Minibinder design against a Natrinema DUF6884 domain

The binder covered two neighbouring parts of the target, a DUF6884 domain-containing protein from Natrinema: a loop near the N-terminus and a patch rich in charged side chains. All structures and binding effects here were computed, not measured, and may be mistaken.

Target sequence: MTHHQLYTSAPTIRDKSMSTLLIQSCSKSKKQTDEPISAMELYSGYFFKIIKKSRREETVNSNIDVGILSAKYGFVKSDEKITAYDRQMNSERAMEIGSTMREELRNYISHEGYDRIIINAGKEYRKAINGFDDGLSVDIYEITGDGLGLKGRSLKRFLRGDESGIMRVN

Starting design, an 84-residue minibinder: DKKFKKGGKGYSKEGRKEYEKALKELKKKVKKYIKEAKEAKDGEEKAKAIRDLRREFRKFFRRFPAFADETEARLLELMRKLLQ

Backbone model:
């Protein structure tokens, strides 16, 4: 990690661009560890590899934060220290955790002041958070693509500033 | 009355005093978060510090829109000194 990231954060003092939250559902694949680590580091699946690579290469737009949907913990911040688990997001779990997850999202979005939400989440996670924007003034988009490969390409393009692979959904 | 609310107290002695007090507090937070970013042990801790700093800037500019140009200039000067 270099001091380049501190230098590049200076342009955000009076940032007129939209602040963006990328909501990423967790992966089944997780780093082997018994110690709590940041959520971003814990998940090792395909989309997380893309996001981590983009951050290492400093290709991520400085106004894009990442939030994670966890079948166990609900909504977690990317820096939040959590432990590995083996819990599946199925329809039953989505019903159990949905209201908590929606409330956590609403509070976080309001607290941080995001203008735009980009969703890259599987079916059960989208079901769990459906309606999270009730009472919020945010633009909501989804990462598009038929299958993981095309969604991955769309996500990669988005992180580089190419928005051709997102679609407005509200 | 919306015109007065957008820049009302910003053009008064009381508004200037409130602004200066709030900016002094913001500058303390800027110093804190820049230190945290420099001392961060991993990229997510650094990302958190930067996110916190962005939130504070956004809140401050929203609170004092009449002072936006002045605020930007004063914060750029502070950031320049902190990043030397």
């Amino acid at each position: 990690m270099t001091h380049h990231q501190l230098y590049t954060s200076a342009p955000t003092i009076r940032d007129k661009s939209m602040s963006t939250l990328l909501i990423q559902s967790c992966s089944k694949s997780k780093k082997q560890t018994d110690e709590p680590i940041s959520a971003m580091e814990l998940y090792s699946g395909y989309f997380f590899k893309i996001i981590k690579k983009s951050r290492r290469e400093e290709t991520v737009n400085s106004n894009i934060d990442v939030g994670i949907l966890s079948a166990k913990y609900g909504f977690v911040k990317s820096d939040e220290k959590i432990t590995a688990y083996d819990r599946q997001m199925n329809s039953e779990r989505a019903m159990e955790i949905g209201s908590t997850m929606r409330e956590e999202l609403r509070n976080y979005i309001s607290h941080e002041g995001y203008d735009r939400i980009i969703i890259n989440a599987g079916k059960e996670y989208r079901k769990a958070i459906n309606g999270f924007d009730d009472g919020l003034s945010v633009d909501i988009y989804e990462i598009t693509g038929d299958g993981l490969g095309l969604k991955g390409r769309s996500l990669k393009r988005f992180l580089r500033g190419d928005e051709s692979g997102i679609m407005r959904v509200n | 009355d919306k015109k007065f609310k957008k820049g009302g107290k910003g053009y008064s002695k009381e508004g200037r005093k409130e602004y200066e007090k709030a900016l002094k507090e913001l500058k303390k937070k800027v110093k804190k978060y820049i230190k945290e970013a420099k001392e961060a042990k991993d990229g997510e801790e650094k990302a958190k510090a930067i996110r916190d700093l962005r939130r504070e800037f956004r809140k401050f500019f929203r609170r004092f829109p009449a002072f936006a140009d002045e605020t930007e200039a004063r914060l750029l000067e502070l950031m320049r000194k902190l990043l030397q």

Each step mutated the incumbent, the best design up to that point. Every mutation refers to the binder.

Step 1 was R58Q, in helix 2, where Arg58 formed a salt bridge with the target's Asp115. Predicted binding weakened relative to the incumbent. The variant could not be placed reliably, but neutral glutamine cannot form a salt bridge, which may explain the loss.

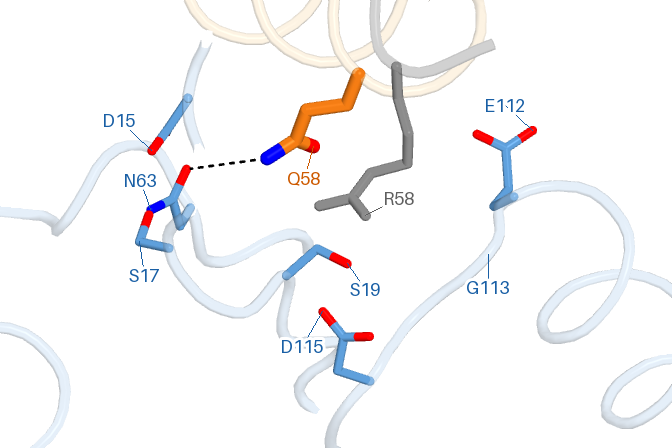
R58Q near target Glu112, Gly113 and Asp115, with the old side chain gray, the new one orange and target residues blue. Each close-up shows one of several predicted models, with close polar atoms joined by dashes; the text counts only contacts that most of the models share.

Step 2 was E44R+K46L+K48A, all in helix 2. Glu44 lay against the target's Ser38, Met40 and Asp79, paired with its Arg55 and hydrogen-bonded to its Ser78. Lys46 touched target Leu6, and Lys48 target Asp79. The variant was predicted to engage the target less strongly than the incumbent did. Its position was uncertain. A positive charge facing target Arg55 was a plausible cause, though not an isolated one.

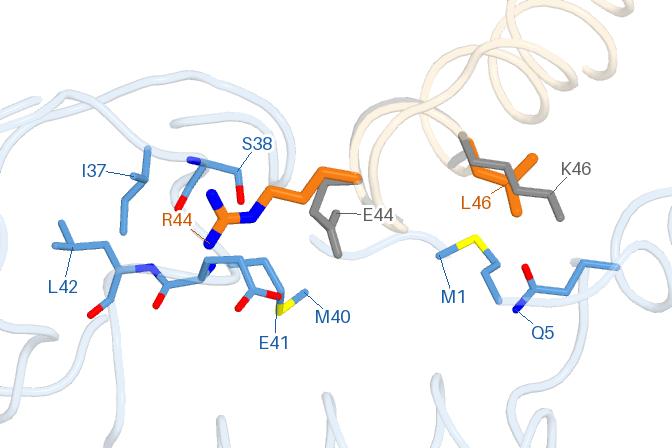
E44R and K46L overlaid on the incumbent's pose, near target Gln5, Ser38 and Met40.

Step 3 was K46H+F61E+A68D. Lys46 touched target Leu6, Phe61 rested on target Ile13 and Arg14, and Ala68, in helix 3, grazed that arginine. Predicted recognition of the target was poorer than in the incumbent. No dependable binding mode emerged. Replacing an aromatic ring with a carboxylate beside the hydrophobic Ile13 may have contributed.

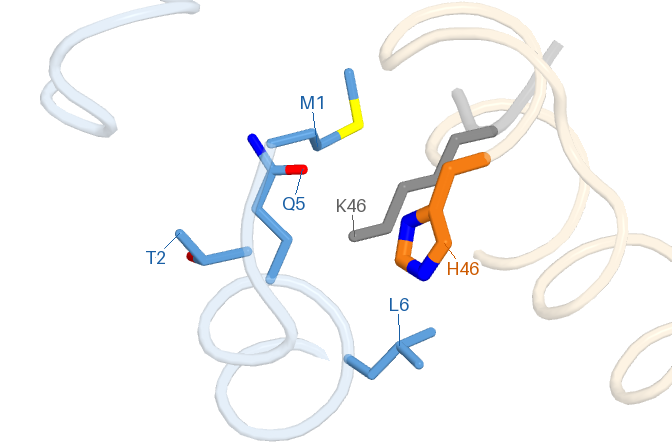
K46H overlaid on the incumbent's pose, near target Gln5 and Leu6.

Step 4 was G43L, at a helix 2 glycine with no lasting target contact. Predicted binding improved, and the variant became the incumbent. Leu43 lay against target Arg56. An arginine's aliphatic stem can support a hydrophobic neighbour, and leucine also suits a helix better than glycine, so either effect may have helped.

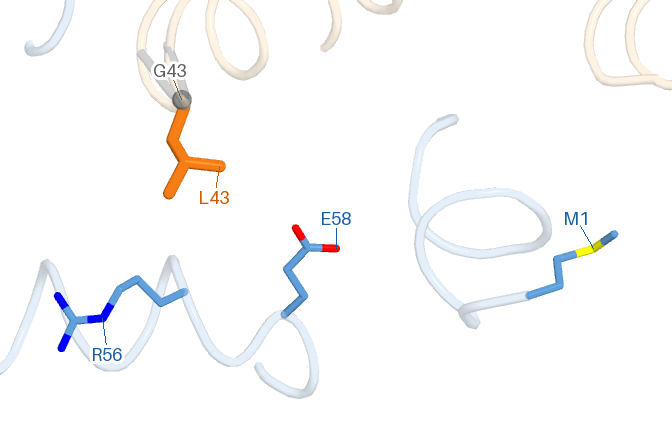
G43L near target Arg56 and Glu58.

Step 5 was R54A+R58S+L75F. Arg54 touched target Pro11, hydrogen-bonded to the backbone of target Ser62 and paired with target Asp65. Arg58 now only brushed the target's Asp15, Ser19 and Gly113, while Leu75, in helix 3, sat on its Ile13. The variant was predicted to engage the target far less strongly than the incumbent did. It had no well-defined placement. Alanine could replace none of Arg54's polar bonds, a likely cost, though the other mutations may have added to it.

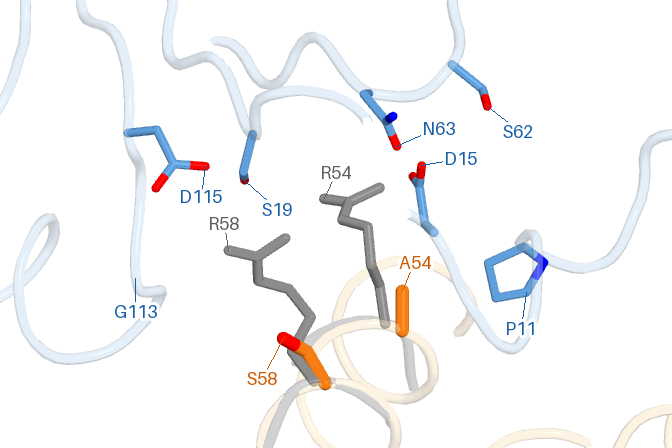
R54A and R58S overlaid on the incumbent's pose, near target Pro11, Ser62 and Asp115.

Step 6 was E44K+R51Q. Glu44 still bonded to the target's Arg55 and Ser78. Arg51, also in helix 2, lay against the target's Asp65 and Glu112, paired with its Asp79 and hydrogen-bonded to its Tyr108. Predicted recognition was far poorer than in the incumbent. The complex was too uncertain to read, but each mutation removed one partner of a salt bridge, probably spoiling the charge match.

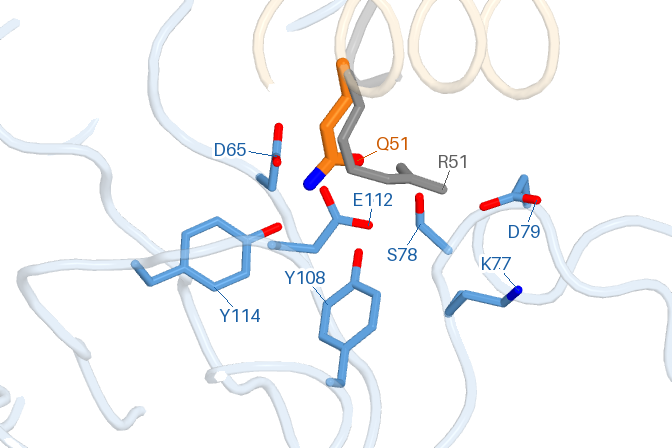
R51Q overlaid on the incumbent's pose, near target Asp65, Asp79 and Tyr108.

Step 7 was R51Q+D69K, changing the same arginine along with Asp69, which reached from helix 3 to pair with target Arg14. Predicted binding weakened sharply, and the variant found no reliable position. The mutation shared with step 6 cast suspicion on the loss of Arg51, although Lys69 may also have repelled target Arg14.

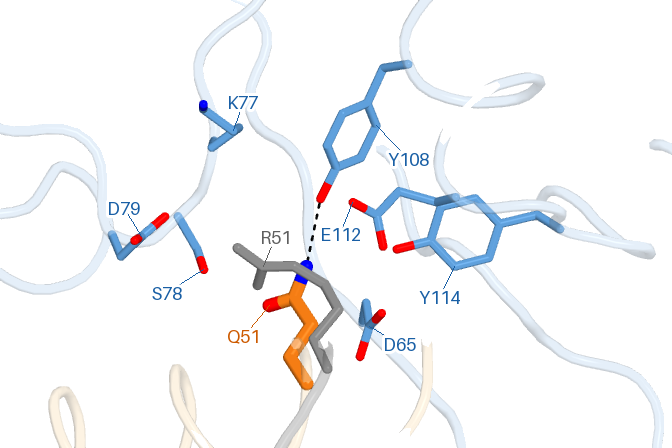
R51Q near target Asp79, Tyr108 and Glu112.

Step 8 was R54K+F61W. Arg54 contacted the target's Pro11, Ser62 and Asp65, and Phe61 its Ile13 and Arg14. The variant was predicted to engage the target far more strongly than the incumbent did, and replaced it. The binder shifted. Lys54 kept the Asp65 salt bridge, lay against target Met18 and hydrogen-bonded to both the backbone and side chain of target Asn63. Trp61 covered the target's Pro11, Thr12 and Ile13. Binder Ile50 moved from target Pro11 to Val60 and Asn63, and salt bridges to target Lys81 disappeared. A slimmer cation and a broader ring plausibly fitted better, though their shares could not be separated here.

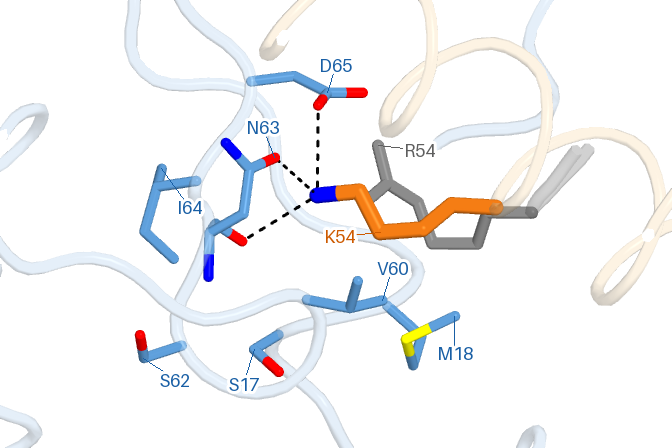
R54K near target Met18, Asn63 and Asp65.

Step 9 was I50S+K54Y. Ile50 rested on the target's Val60 and Asn63, while Lys54 held its Met18, Asn63 and Asp65. Predicted recognition was far poorer than in the incumbent. The model gave no trustworthy contacts. Serine offered little hydrophobic surface and tyrosine no charge for Asp65, and either could have mattered.

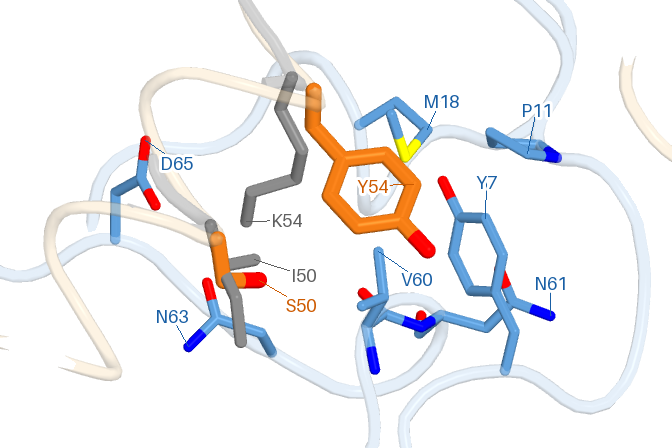
I50S and K54Y overlaid on the incumbent's pose, near target Val60, Asn63 and Asp65.

Step 10 was R51H. Arg51 touched target Asp65 and bonded to target Asp79 and Tyr108, with the like charge of target Lys77 close by. Predicted binding weakened greatly, leaving the binder's position unresolved. This single mutation showed that the position mattered in itself. Histidine, like the earlier glutamine, is shorter and mostly uncharged, so the site probably needed arginine's reach and charge.

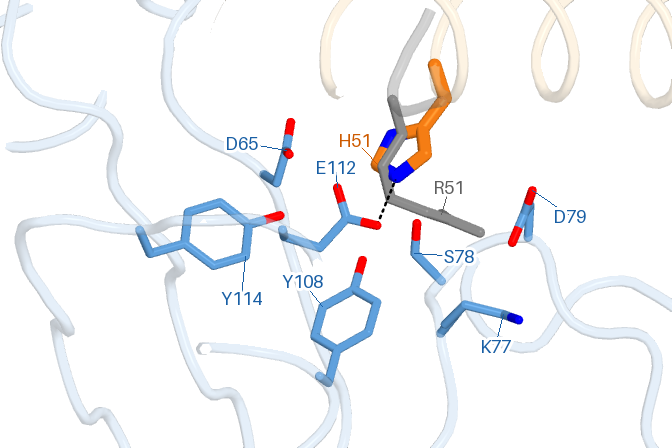
R51H near target Lys77, Asp79 and Tyr108.

Step 11 was L53A+E72D+L76D. Leu53, in helix 2, skimmed the target's Tyr7 and Val60. In helix 3, Glu72 touched target Thr12 and paired with target Arg14, and Leu76 rested on target Ala10. The variant was predicted to engage the target more strongly than the incumbent did, and all three mutations were kept. Ala53 made no lasting contact, Asp72 preserved the glutamate's contacts, and Asp76 only grazed target Ser9 and Ala10. The binder moved again: its Lys46 paired with target Glu58, its Phe57 reached target Ile13 and its Trp61 reached target Arg14. A few contacts lapsed, including Lys54's bond to the side chain of target Asn63. The gain may have come from this repositioning, since the new side chains' own contacts did not explain it.

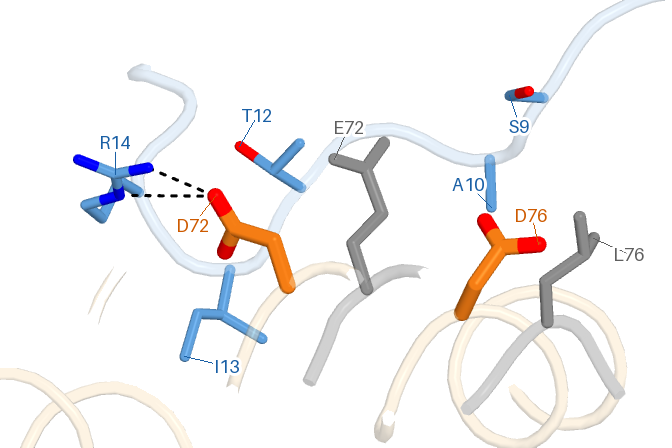
E72D and L76D near target Ala10, Thr12 and Arg14.

Step 12 was D69E, lengthening an acid that paired with target Arg14. Predicted recognition was about equal to that of the incumbent, which stayed. Glu69 made no persistent contact. That salt bridge therefore seemed dispensable, perhaps because binder Asp72 could pair with the same arginine.

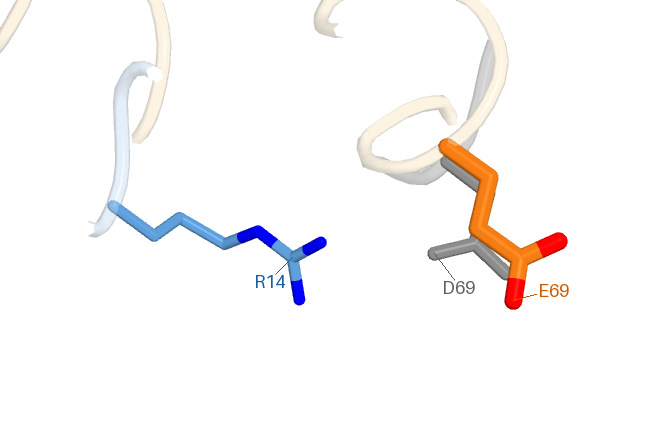
D69E near target Arg14.

Step 13 was K54R+D72E, restoring two starting residues. Lys54 contacted the target's Met18, Asn63 backbone and Asp65, and Asp72 its Thr12 and Arg14. Predicted binding weakened sharply relative to the incumbent. The binder shifted, with Arg54 bonding instead to the backbone of target Thr12 and Glu72 pairing with target Lys16. Binder Phe57 and Arg58 lost target Met18, and Arg58 also left target Tyr114. Both charges were conserved, so side-chain length and shape probably mattered at one or both positions in this arrangement.

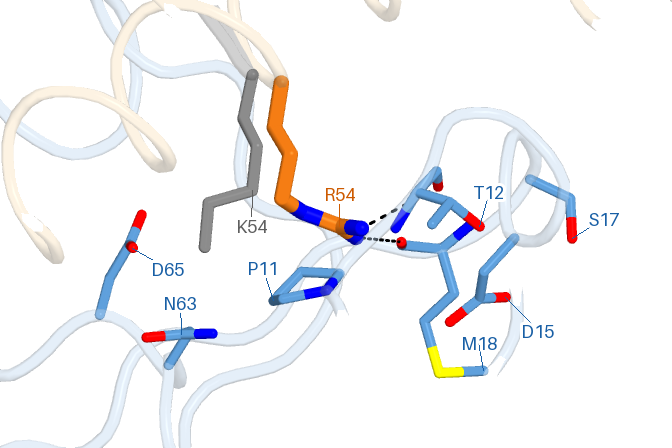
K54R near target Thr12, Met18 and Asp65.

Step 14 was W61Y+D72K+D76L. Trp61 lay on the target's Ile13 and Arg14, Asp72 contacted its Thr12 and Arg14, and Asp76 brushed its Ser9 and Ala10. The variant was predicted to engage the target less strongly than the incumbent did. Tyr61 kept both contacts, Lys72 kept Thr12 but lost the salt bridge, and Leu76 remained marginal. Binder Ala68 also left target Arg14, and new contacts with target Gly113 and Asn63 evidently did not compensate. The reversed charge and the smaller ring were both plausible causes.

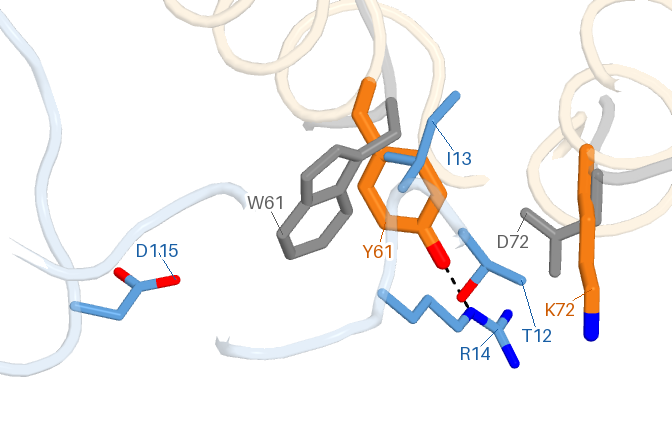
W61Y and D72K near target Thr12, Ile13 and Arg14.

Step 15 was W61F, at the tryptophan covering target Ile13 and Arg14. Predicted recognition was poorer than in the incumbent. Phe61 touched only Ile13, and binder Asp72 lost its contact with target Thr12. The larger indole probably spanned this loop better, which suggested that it had contributed to the gain in step 8.

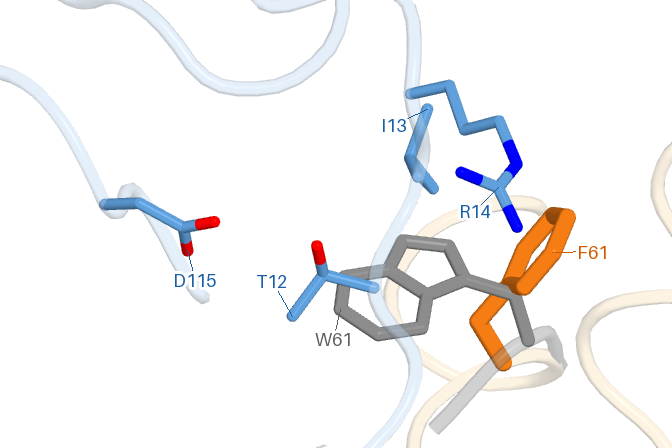
W61F near target Thr12, Ile13 and Arg14.

The best design was the step 11 variant, carrying G43L+L53A+R54K+F61W+E72D+L76D. Its interface was modelled with confidence, and it was predicted to bind far better than the start.

Final design: DKKFKKGGKGYSKEGRKEYEKALKELKKKVKKYIKEAKEAKDLEEKAKAIRDAKREFRKFWRRFPAFADETDARLDELMRKLLQ

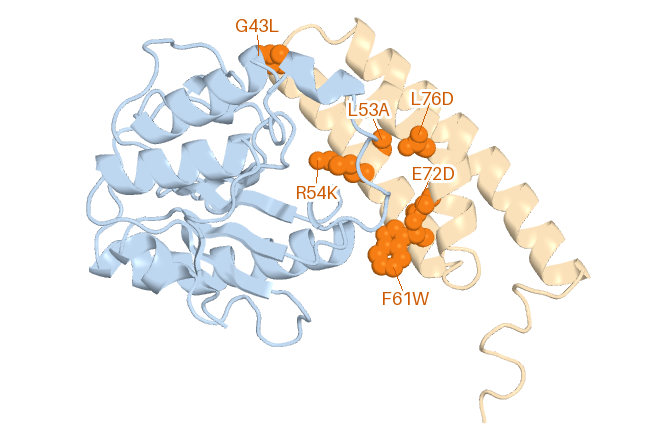
The final complex, with the target pale blue, the binder pale orange and side chains that differ from the start as orange spheres.

The predictions favored a helix 2 that matched the target's charges: arginine at binder position 51 for target Asp79 and Tyr108, lysine at 54 for target Asp65 and Asn63, and arginine at 58, which finally paired with target Glu112. With less direct evidence, they favored glutamate at 44 facing target Arg55 and Ser78. Leucine at 43 supplied a useful contact with target Arg56.

On the target's N-terminal loop, they favored hydrophobic cover for Ile13, from tryptophan at binder position 61 alongside Phe57, Leu75 and Met79. A short acid at 72 appeared to suit target Arg14, while the salt bridge from 69 mattered little. The changes to avoid were neutralizing 51 or 58 and shrinking the ring at 61. Reversing the charge at 44 or 72 and removing it at 54 were also disfavored, though seen only alongside other mutations.